# Shaping a minibinder for a helical face of bacterioferritin

The target is bacterioferritin from Geobacteraceae: MKGNEKIIEHLNARLAEELTAINQYFVHAEMCENWGYERLHGIIRKRSIDEMKHAEKLIARILFLDGKPIVSNLNKVHIGAEVPKMHENDHSAEEMAIRGYNESIRLSVEVGDNGTRELLESILKDEEDHIDLIEAQLDQINQMGVQNYLVEQID

The starting binder has 70 residues: DDKAPERLLRIVIDEAKEKLKKSDDKEEILEQYGPSLFVLLHYAIEYSDNAEELVEEVREVLEEIIKELQ

Predicted complex (target, then binder):
């Protein structure tokens, strides 16, 4: 089906963000595993896999609209040297993604593309779950201190 | 879903192969596709029924890129 060109541009912008998040979360997960924080490794690894599922859904929608998926467009990754900075950078990535999804949802409503709106709303919910967890982790660091927080991440 | 990394990896492999047919700028192709190929392969081989095939496909793409850079 021939889709709205601006919608396809927005879907590709969200796809670039998803591919970028996949890579950023991979690096953070592997750094945590290297330090022996296996619980953090599992959490962040799962988040990276979630972003792969979002990328798949975006690609499928772009193809349905007779658009071309762009899987080669990566934005900057932001790697933290320590766990608190990793969480801050990942929080910023999720916050920017949520803003982008809300902007793309607004466009889908404006042009009357309810299929895209429904898809983007489902992905937005996942991103809100991601940021909610990251905020809880940052709150734990603030309440118990980073050393106590990290002890709980070892297994 | 345990198979999502493999499904996305196959899409990225196909796009990288198509780009190699249409472009001589191998360094750009490595920058555009290399990180995703590596990360997706890392996760895909853990649960894939086709791990040897995936490794071979990624190897072929990367070798084609690297051969032209040397």
């Amino acid at each position: 089906m021939k889709g709205n060109e601006k919608i396809i541009e927005h879907l590709n912008a969200r796809l670039a963000e998803e591919l970028t998040a996949i890579n950023q979360y991979f690096v953070h997960a592997e750094m945590c595993e290297n330090w022996g924080y296996e619980r953090l490794h599992g959490i962040i690894r799962k988040r990276s896999i979630d972003e792969m599922k979002h990328a798949e859904k975006l690609i499928a929608r772009i193809l349905f609209l007779d658009g071309k998926p762009i899987v080669s467009n990566l934005n900057k990754v932001h790697i933290g040297a320590e766990v608190p900075k990793m969480h801050e950078n990942d929080h910023s990535a999720e916050e920017m993604a949520i803003r982008g999804y809300n902007e793309s949802i607004r466009l889908s409503v404006e042009v009357g593309d309810n299929g895209t709106r429904e898809l983007l709303e489902s992905i937005l919910k996942d991103e809100e779950d991601h940021i909610d967890l990251i905020e809880a982790q940052l709150d734990q660091i603030n309440q118990m201190g980073v050393q106590n927080y990290l002890v709980e991440q070892i297994d | 879903d345990d198979k999502a990394p493999e499904r996305l990896l196959r899409i990225v492999i196909d796009e990288a192969k198509e780009k190699l047919k249409k472009s001589d700028d191998k360094e750009e192709i490595l920058e555009q596709y290399g990180p995703s190929l590596f990360v997706l392969l890392h996760y895909a081989i853990e649960y894939s029924d086709n791990a040897e095939e995936l490794v071979e496909e990624v190897r072929e793409v990367l070798e084609e890129i690297i051969k032209e850079l040397q």

The site is mostly helical. The target offers nonpolar side chains at F26, M52, A55 and I59, polar or charged ones at N23, R45, K53 and E56, and a loop carrying V71, S72 and L74. The binder covers this surface with its first two helices.

All structures and binding effects here are predicted from modelled interfaces, not measured. Each step makes one or more swaps in the best binder so far, called the reference.

## Contacts around target M52 and the loop

Step 1 is L8F, replacing a helix 1 leucine that rests against target M52 and A55. One would expect this variant to bind far more weakly than the reference. It has no reliable modelled pose, but the likely problem is a rigid ring in a space sized for an aliphatic side chain.

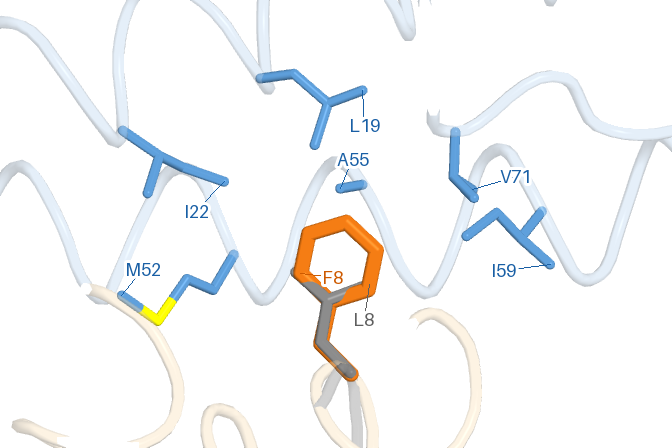
L8F, with the old side chain in gray, the new one in orange, and target residues including M52, A55 and I59 in blue. Throughout, dashed lines are the polar contacts of just the one model drawn; the description keeps to bonds found in a majority of the models.

Step 2, S36K, changes a helix 2 serine that grazes target N23 and L74. Should this swap be made, recognition is predicted to deteriorate sharply. No convincing complex emerges, perhaps because a long, charged lysine cannot fit here and stay solvated.

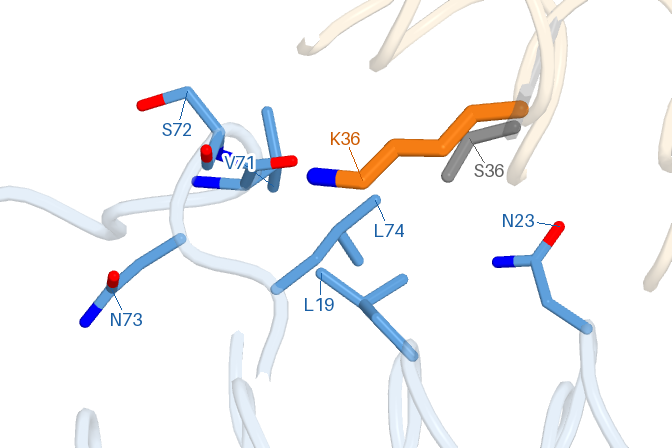
S36K laid onto the earlier design's pose, near target L19, N23 and L74.

Step 3 is E31G, at a helix 2 glutamate that only brushes target L74. Predicted association is on par with the reference, and ties are not carried forward. Glycine keeps the same marginal contact, suggesting that the side chain contributes little.

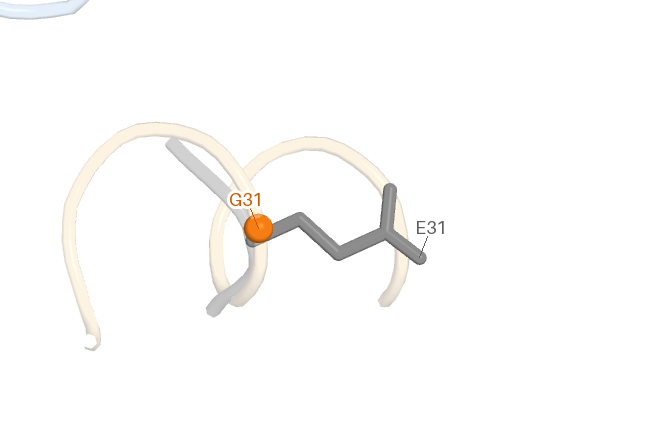
E31G, with no target residue close enough to draw.

Step 4, A4S, adds a hydroxyl to the helix 1 alanine lying against target K53. The swap appears inconsequential for predicted binding. Serine keeps that contact and hydrogen-bonds to target E56. Elsewhere, binder E15 pairs with target K68, and binder S36 and V39 engage target N23. The new polar bonds may merely repay the cost of displacing water.

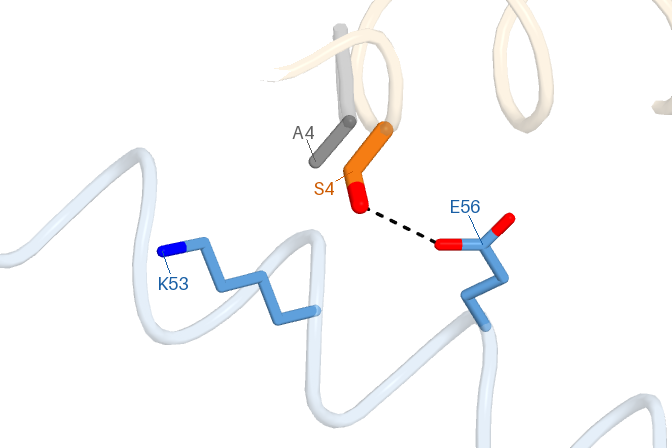
A4S beside target K53 and E56.

Step 5 is Y33K, where a helix 2 tyrosine leans on target S72. With lysine in place, the binder is predicted to underperform the reference badly, and its placement becomes uncertain. The broad ring probably supports the loop contact, or the binder's own fold, in a way a flexible chain cannot.

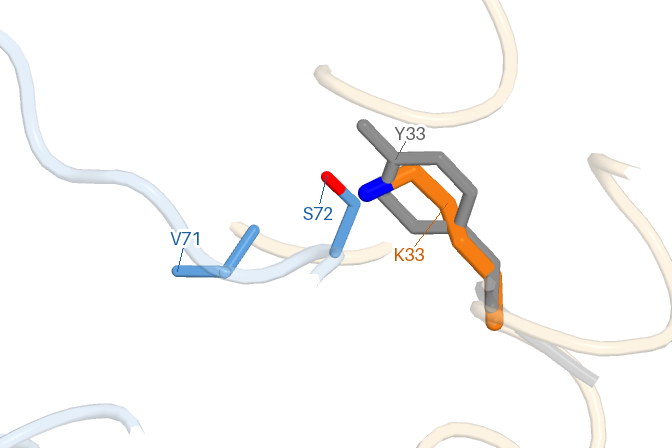
Y33K beside target V71 and S72.

## The target's F26 patch and the charges at R45 and E56

Step 6 combines L8I+Y43W. Binder L8 touches target M52 and A55, while Y43 on helix 2 meets target F26, R45, S48 and M52. Computed binding comes out about equal to the reference.

Isoleucine keeps the leucine's partners and adds target E56. Tryptophan contacts target F26, R45, I49 and M52 and hydrogen-bonds to S48. Binder H42 gains a hydrogen bond to target E30 and binder Y47 reaches target I49, while binder P35 loses target L74. This tie alone cannot distinguish two neutral swaps from two that cancel.

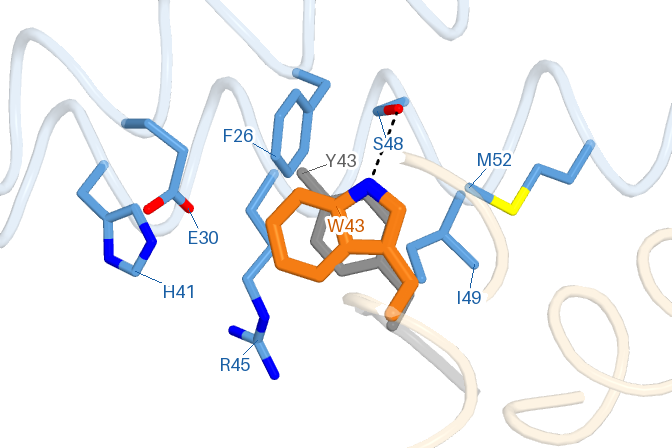
Y43W among target F26, R45, S48, I49 and M52.

Step 7, F38L, shrinks a helix 2 side chain that contacts target F26. One would expect the variant to bind about as tightly as the reference. Leucine has no lasting target contact, while binder E15 and S36 gain polar links to target K68 and N23, respectively. The contact between the two rings seems dispensable.

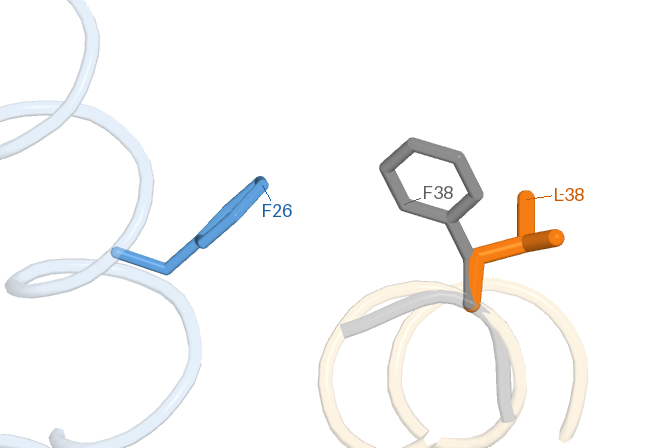
F38L beside target F26.

Step 8 is R7E+Y47K. Binder R7 on helix 1 lies against target E56 and forms a salt bridge with it, while Y47 on helix 2 skims target R45. With both swaps made, recognition is predicted to deteriorate severely, leaving no dependable pose. Each puts a charge near a like charge on the target, so repulsion is plausible, though neither can be singled out.

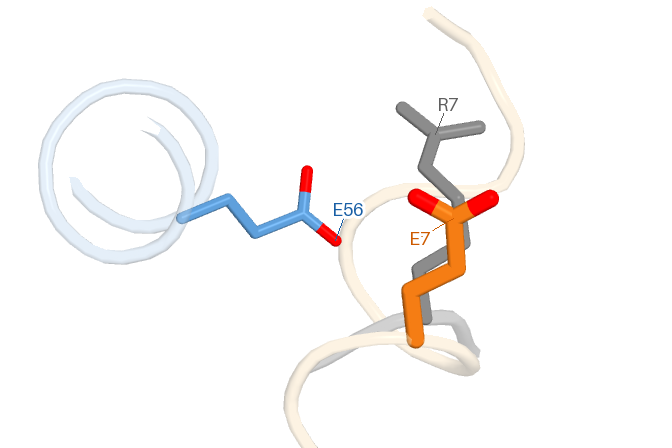
R7E beside target E56.

Step 9 makes Y43W alone, replacing the tyrosine that meets target F26, R45, S48 and M52. Predicted association is disfavored relative to the reference. Tryptophan touches target F26, A29, R45 and M52 but loses S48, and binder H42 and Y47 gain hydrogen bonds to target E30 and R45, respectively. The larger ring may sit less comfortably despite those bonds. Comparison with step 6 suggests that L8I offsets its cost there.

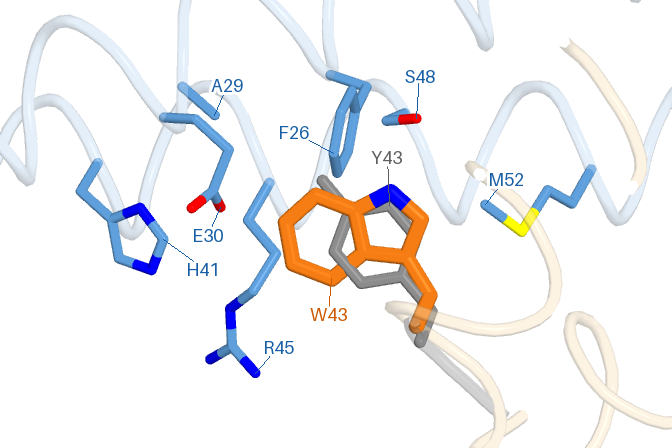
Y43W among target F26, A29, R45 and M52.

Step 10 is V39E, at a helix 2 valine nestled against target F26. The swap appears highly detrimental to predicted binding. There is no trustworthy pose to inspect, but burying a carboxylate against a nonpolar ring would likely cost it its water with little in return.

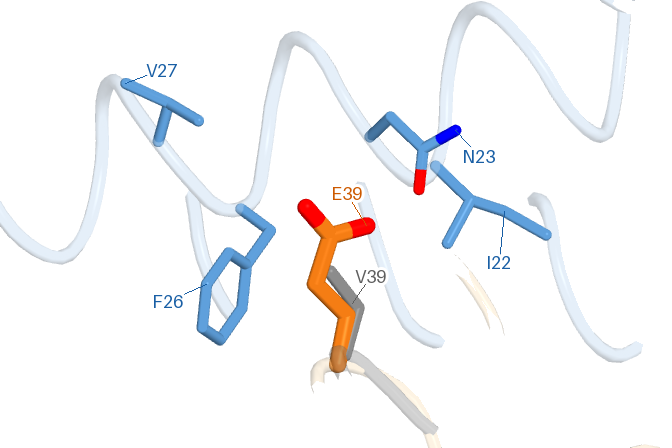
V39E near target I22, N23, F26 and V27.

## Helix 1 and the interface rim

Step 11, A4W+V12L, enlarges two helix 1 residues that touch target K53 and V71, respectively. With both in place, the binder is predicted to fall far short of the reference and cannot be placed with confidence. Crowding is a reasonable guess, and either swap could cause it.

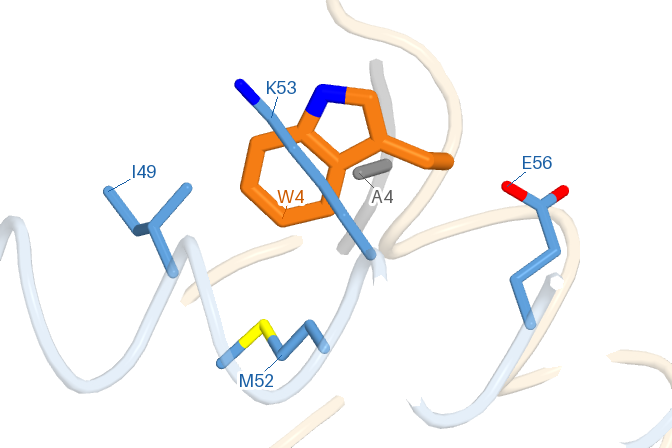
A4W near target I49, M52, K53 and E56.

Step 12, E28K, reverses the charge of a helix 2 residue with no persistent target contact. Computed binding comes out about level with the reference. Lysine also stays clear of the target, which probably explains the indifference. Binder S36 and V39 pick up target N23, while binder A4 loses target K53.

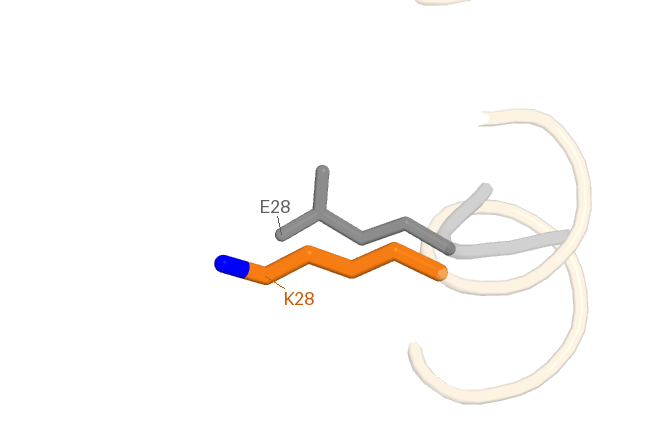
E28K, with no target residue near enough to show.

Step 13 is A4L, again at the alanine against target K53. One would expect this variant to bind more tightly, and it replaces the starting design as the reference. Leucine spans target M52, K53 and E56, while binder R7 loses its close packing with E56 but keeps the salt bridge. A medium nonpolar side chain likely covers the methionine and the carbon stems of its charged neighbours better than alanine or serine can.

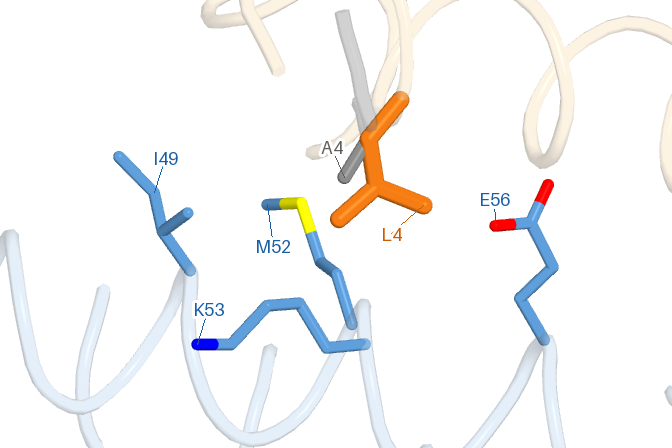
A4L near target I49, M52, K53 and E56.

Step 14 adds E15A. In the current reference, this helix 1 glutamate touches target V71 and forms a salt bridge with target K68. Should it become alanine, recognition is predicted to improve, so the reference now carries A4L+E15A.

Alanine only grazes V71 and the bridge is gone, so the contacts do not explain the gain. Exposed salt bridges are often worth little, and alanine may stabilize the helix or cost less to desolvate.

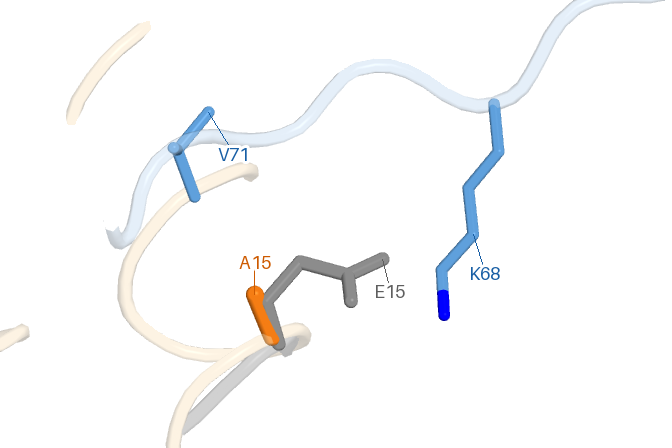
E15A beside target K68 and V71.

## Helix 2 opposite target N23 and F26

Step 15 is H42F, at a helix 2 histidine resting on target F26. For this binder, predicted association is less favorable than for the reference. Phenylalanine keeps F26 and also presses against target E30. That acid probably prefers histidine, which can offer a hydrogen bond, to a purely nonpolar ring.

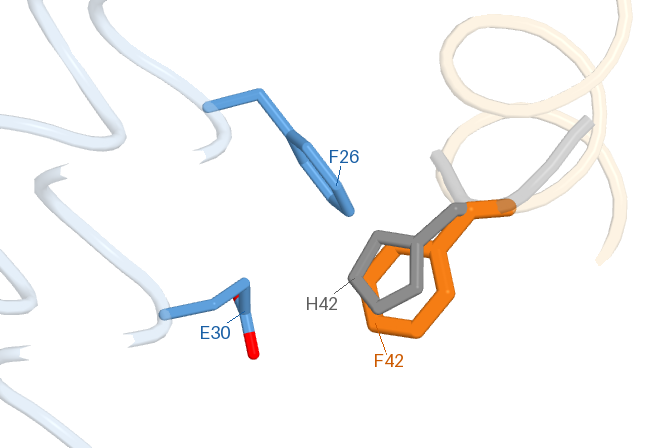
H42F beside target F26 and E30.

Step 16, F38I, replaces the binder phenylalanine next to target F26. The swap appears to make little difference to predicted binding. Like leucine earlier, isoleucine makes no steady contact, reinforcing the inference that this position is peripheral.

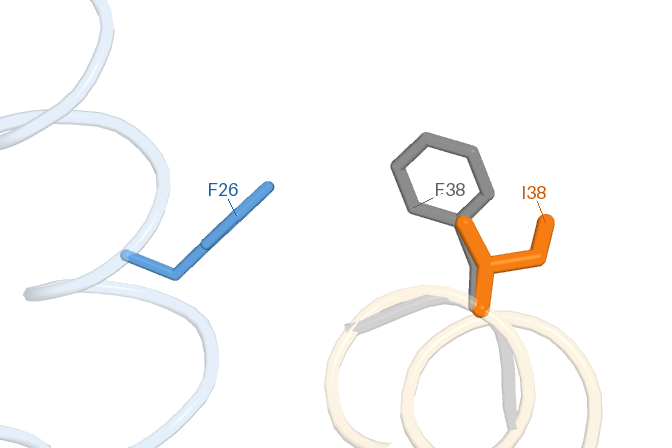
F38I beside target F26.

Step 17 is L4Y+Y43R. Binder L4 covers target M52, K53 and E56, and binder Y43 now touches target F26, R45 and M52. With both swaps in place, the binder is predicted to trail the reference by a wide margin, with no well-defined pose. Arginine may repel target R45, and tyrosine may be too bulky at position 4, but the effects cannot be separated.

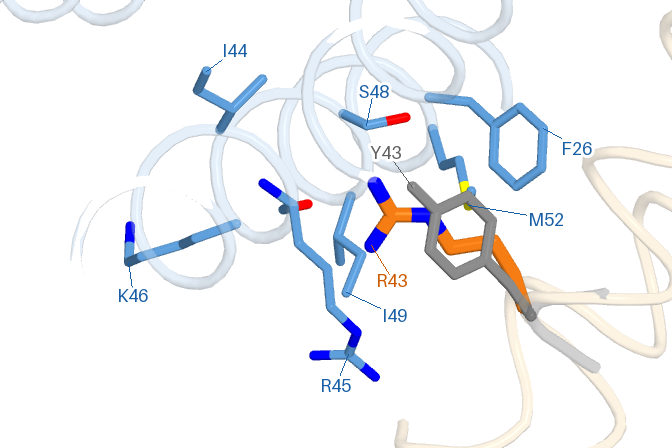
Y43R laid onto the earlier design's pose, near target F26, R45 and M52.

Step 18 is S36T+N50A. Binder S36 lightly touches target N23 and L74, while N50 sits in a binder loop without a regular target partner. Computed binding comes out stronger than for the reference, and both swaps are kept.

Threonine hydrogen-bonds to target N23, binder A50 remains out of contact, and binder L8 gains target E56. Threonine may hold its hydroxyl in place while staying compact, unlike lysine. However, serine makes the same bond in several tied variants, and N50A could act through the binder's fold, so the credit belongs to the pair.

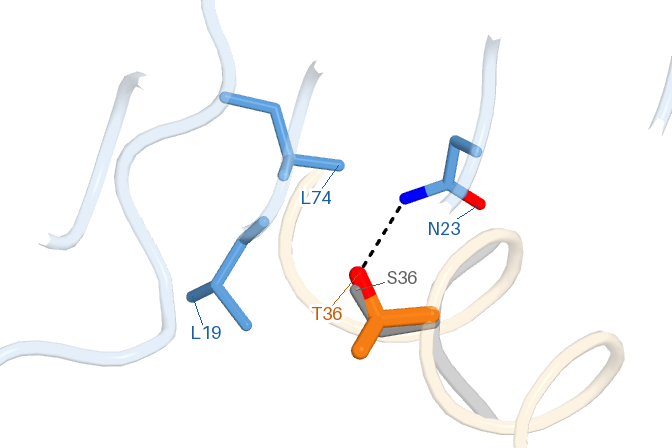
S36T near target L19, N23 and L74.

## The whole interface

The best design carries A4L+E15A+S36T+N50A and is predicted to bind far better than the start, with a confidently modelled interface.

Its sequence is: DDKLPERLLRIVIDAAKEKLKKSDDKEEILEQYGPTLFVLLHYAIEYSDAAEELVEEVREVLEEIIKELQ

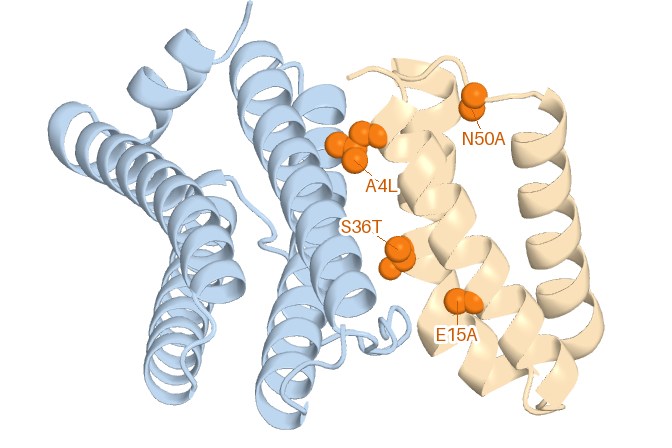
The final complex, with the target in pale blue, the binder in pale orange, and side chains that differ from the start as orange spheres.

The predictions favor a closely fitted nonpolar surface over target M52 and F26. On binder helix 1, that means leucine at position 4 and an aliphatic residue at 8. On helix 2, it means valine at 39, histidine over phenylalanine at 42 and tyrosine over tryptophan at 43, with Y33 retained against the target loop.

Around that core, the favored design pairs binder R7 with target E56 and binder E46 with target R45, and offers target N23 a small hydroxyl side chain from position 36. Alanine is preferred to glutamate at binder position 15, while 28, 31 and 38 tolerate the swaps tried.

The predictions argue against a phenyl ring at binder position 8, lysine at 33 or 36, and glutamate at 39. Large aromatics at position 4 and like charges facing target E56 or R45 also look risky, although that evidence comes only from paired swaps.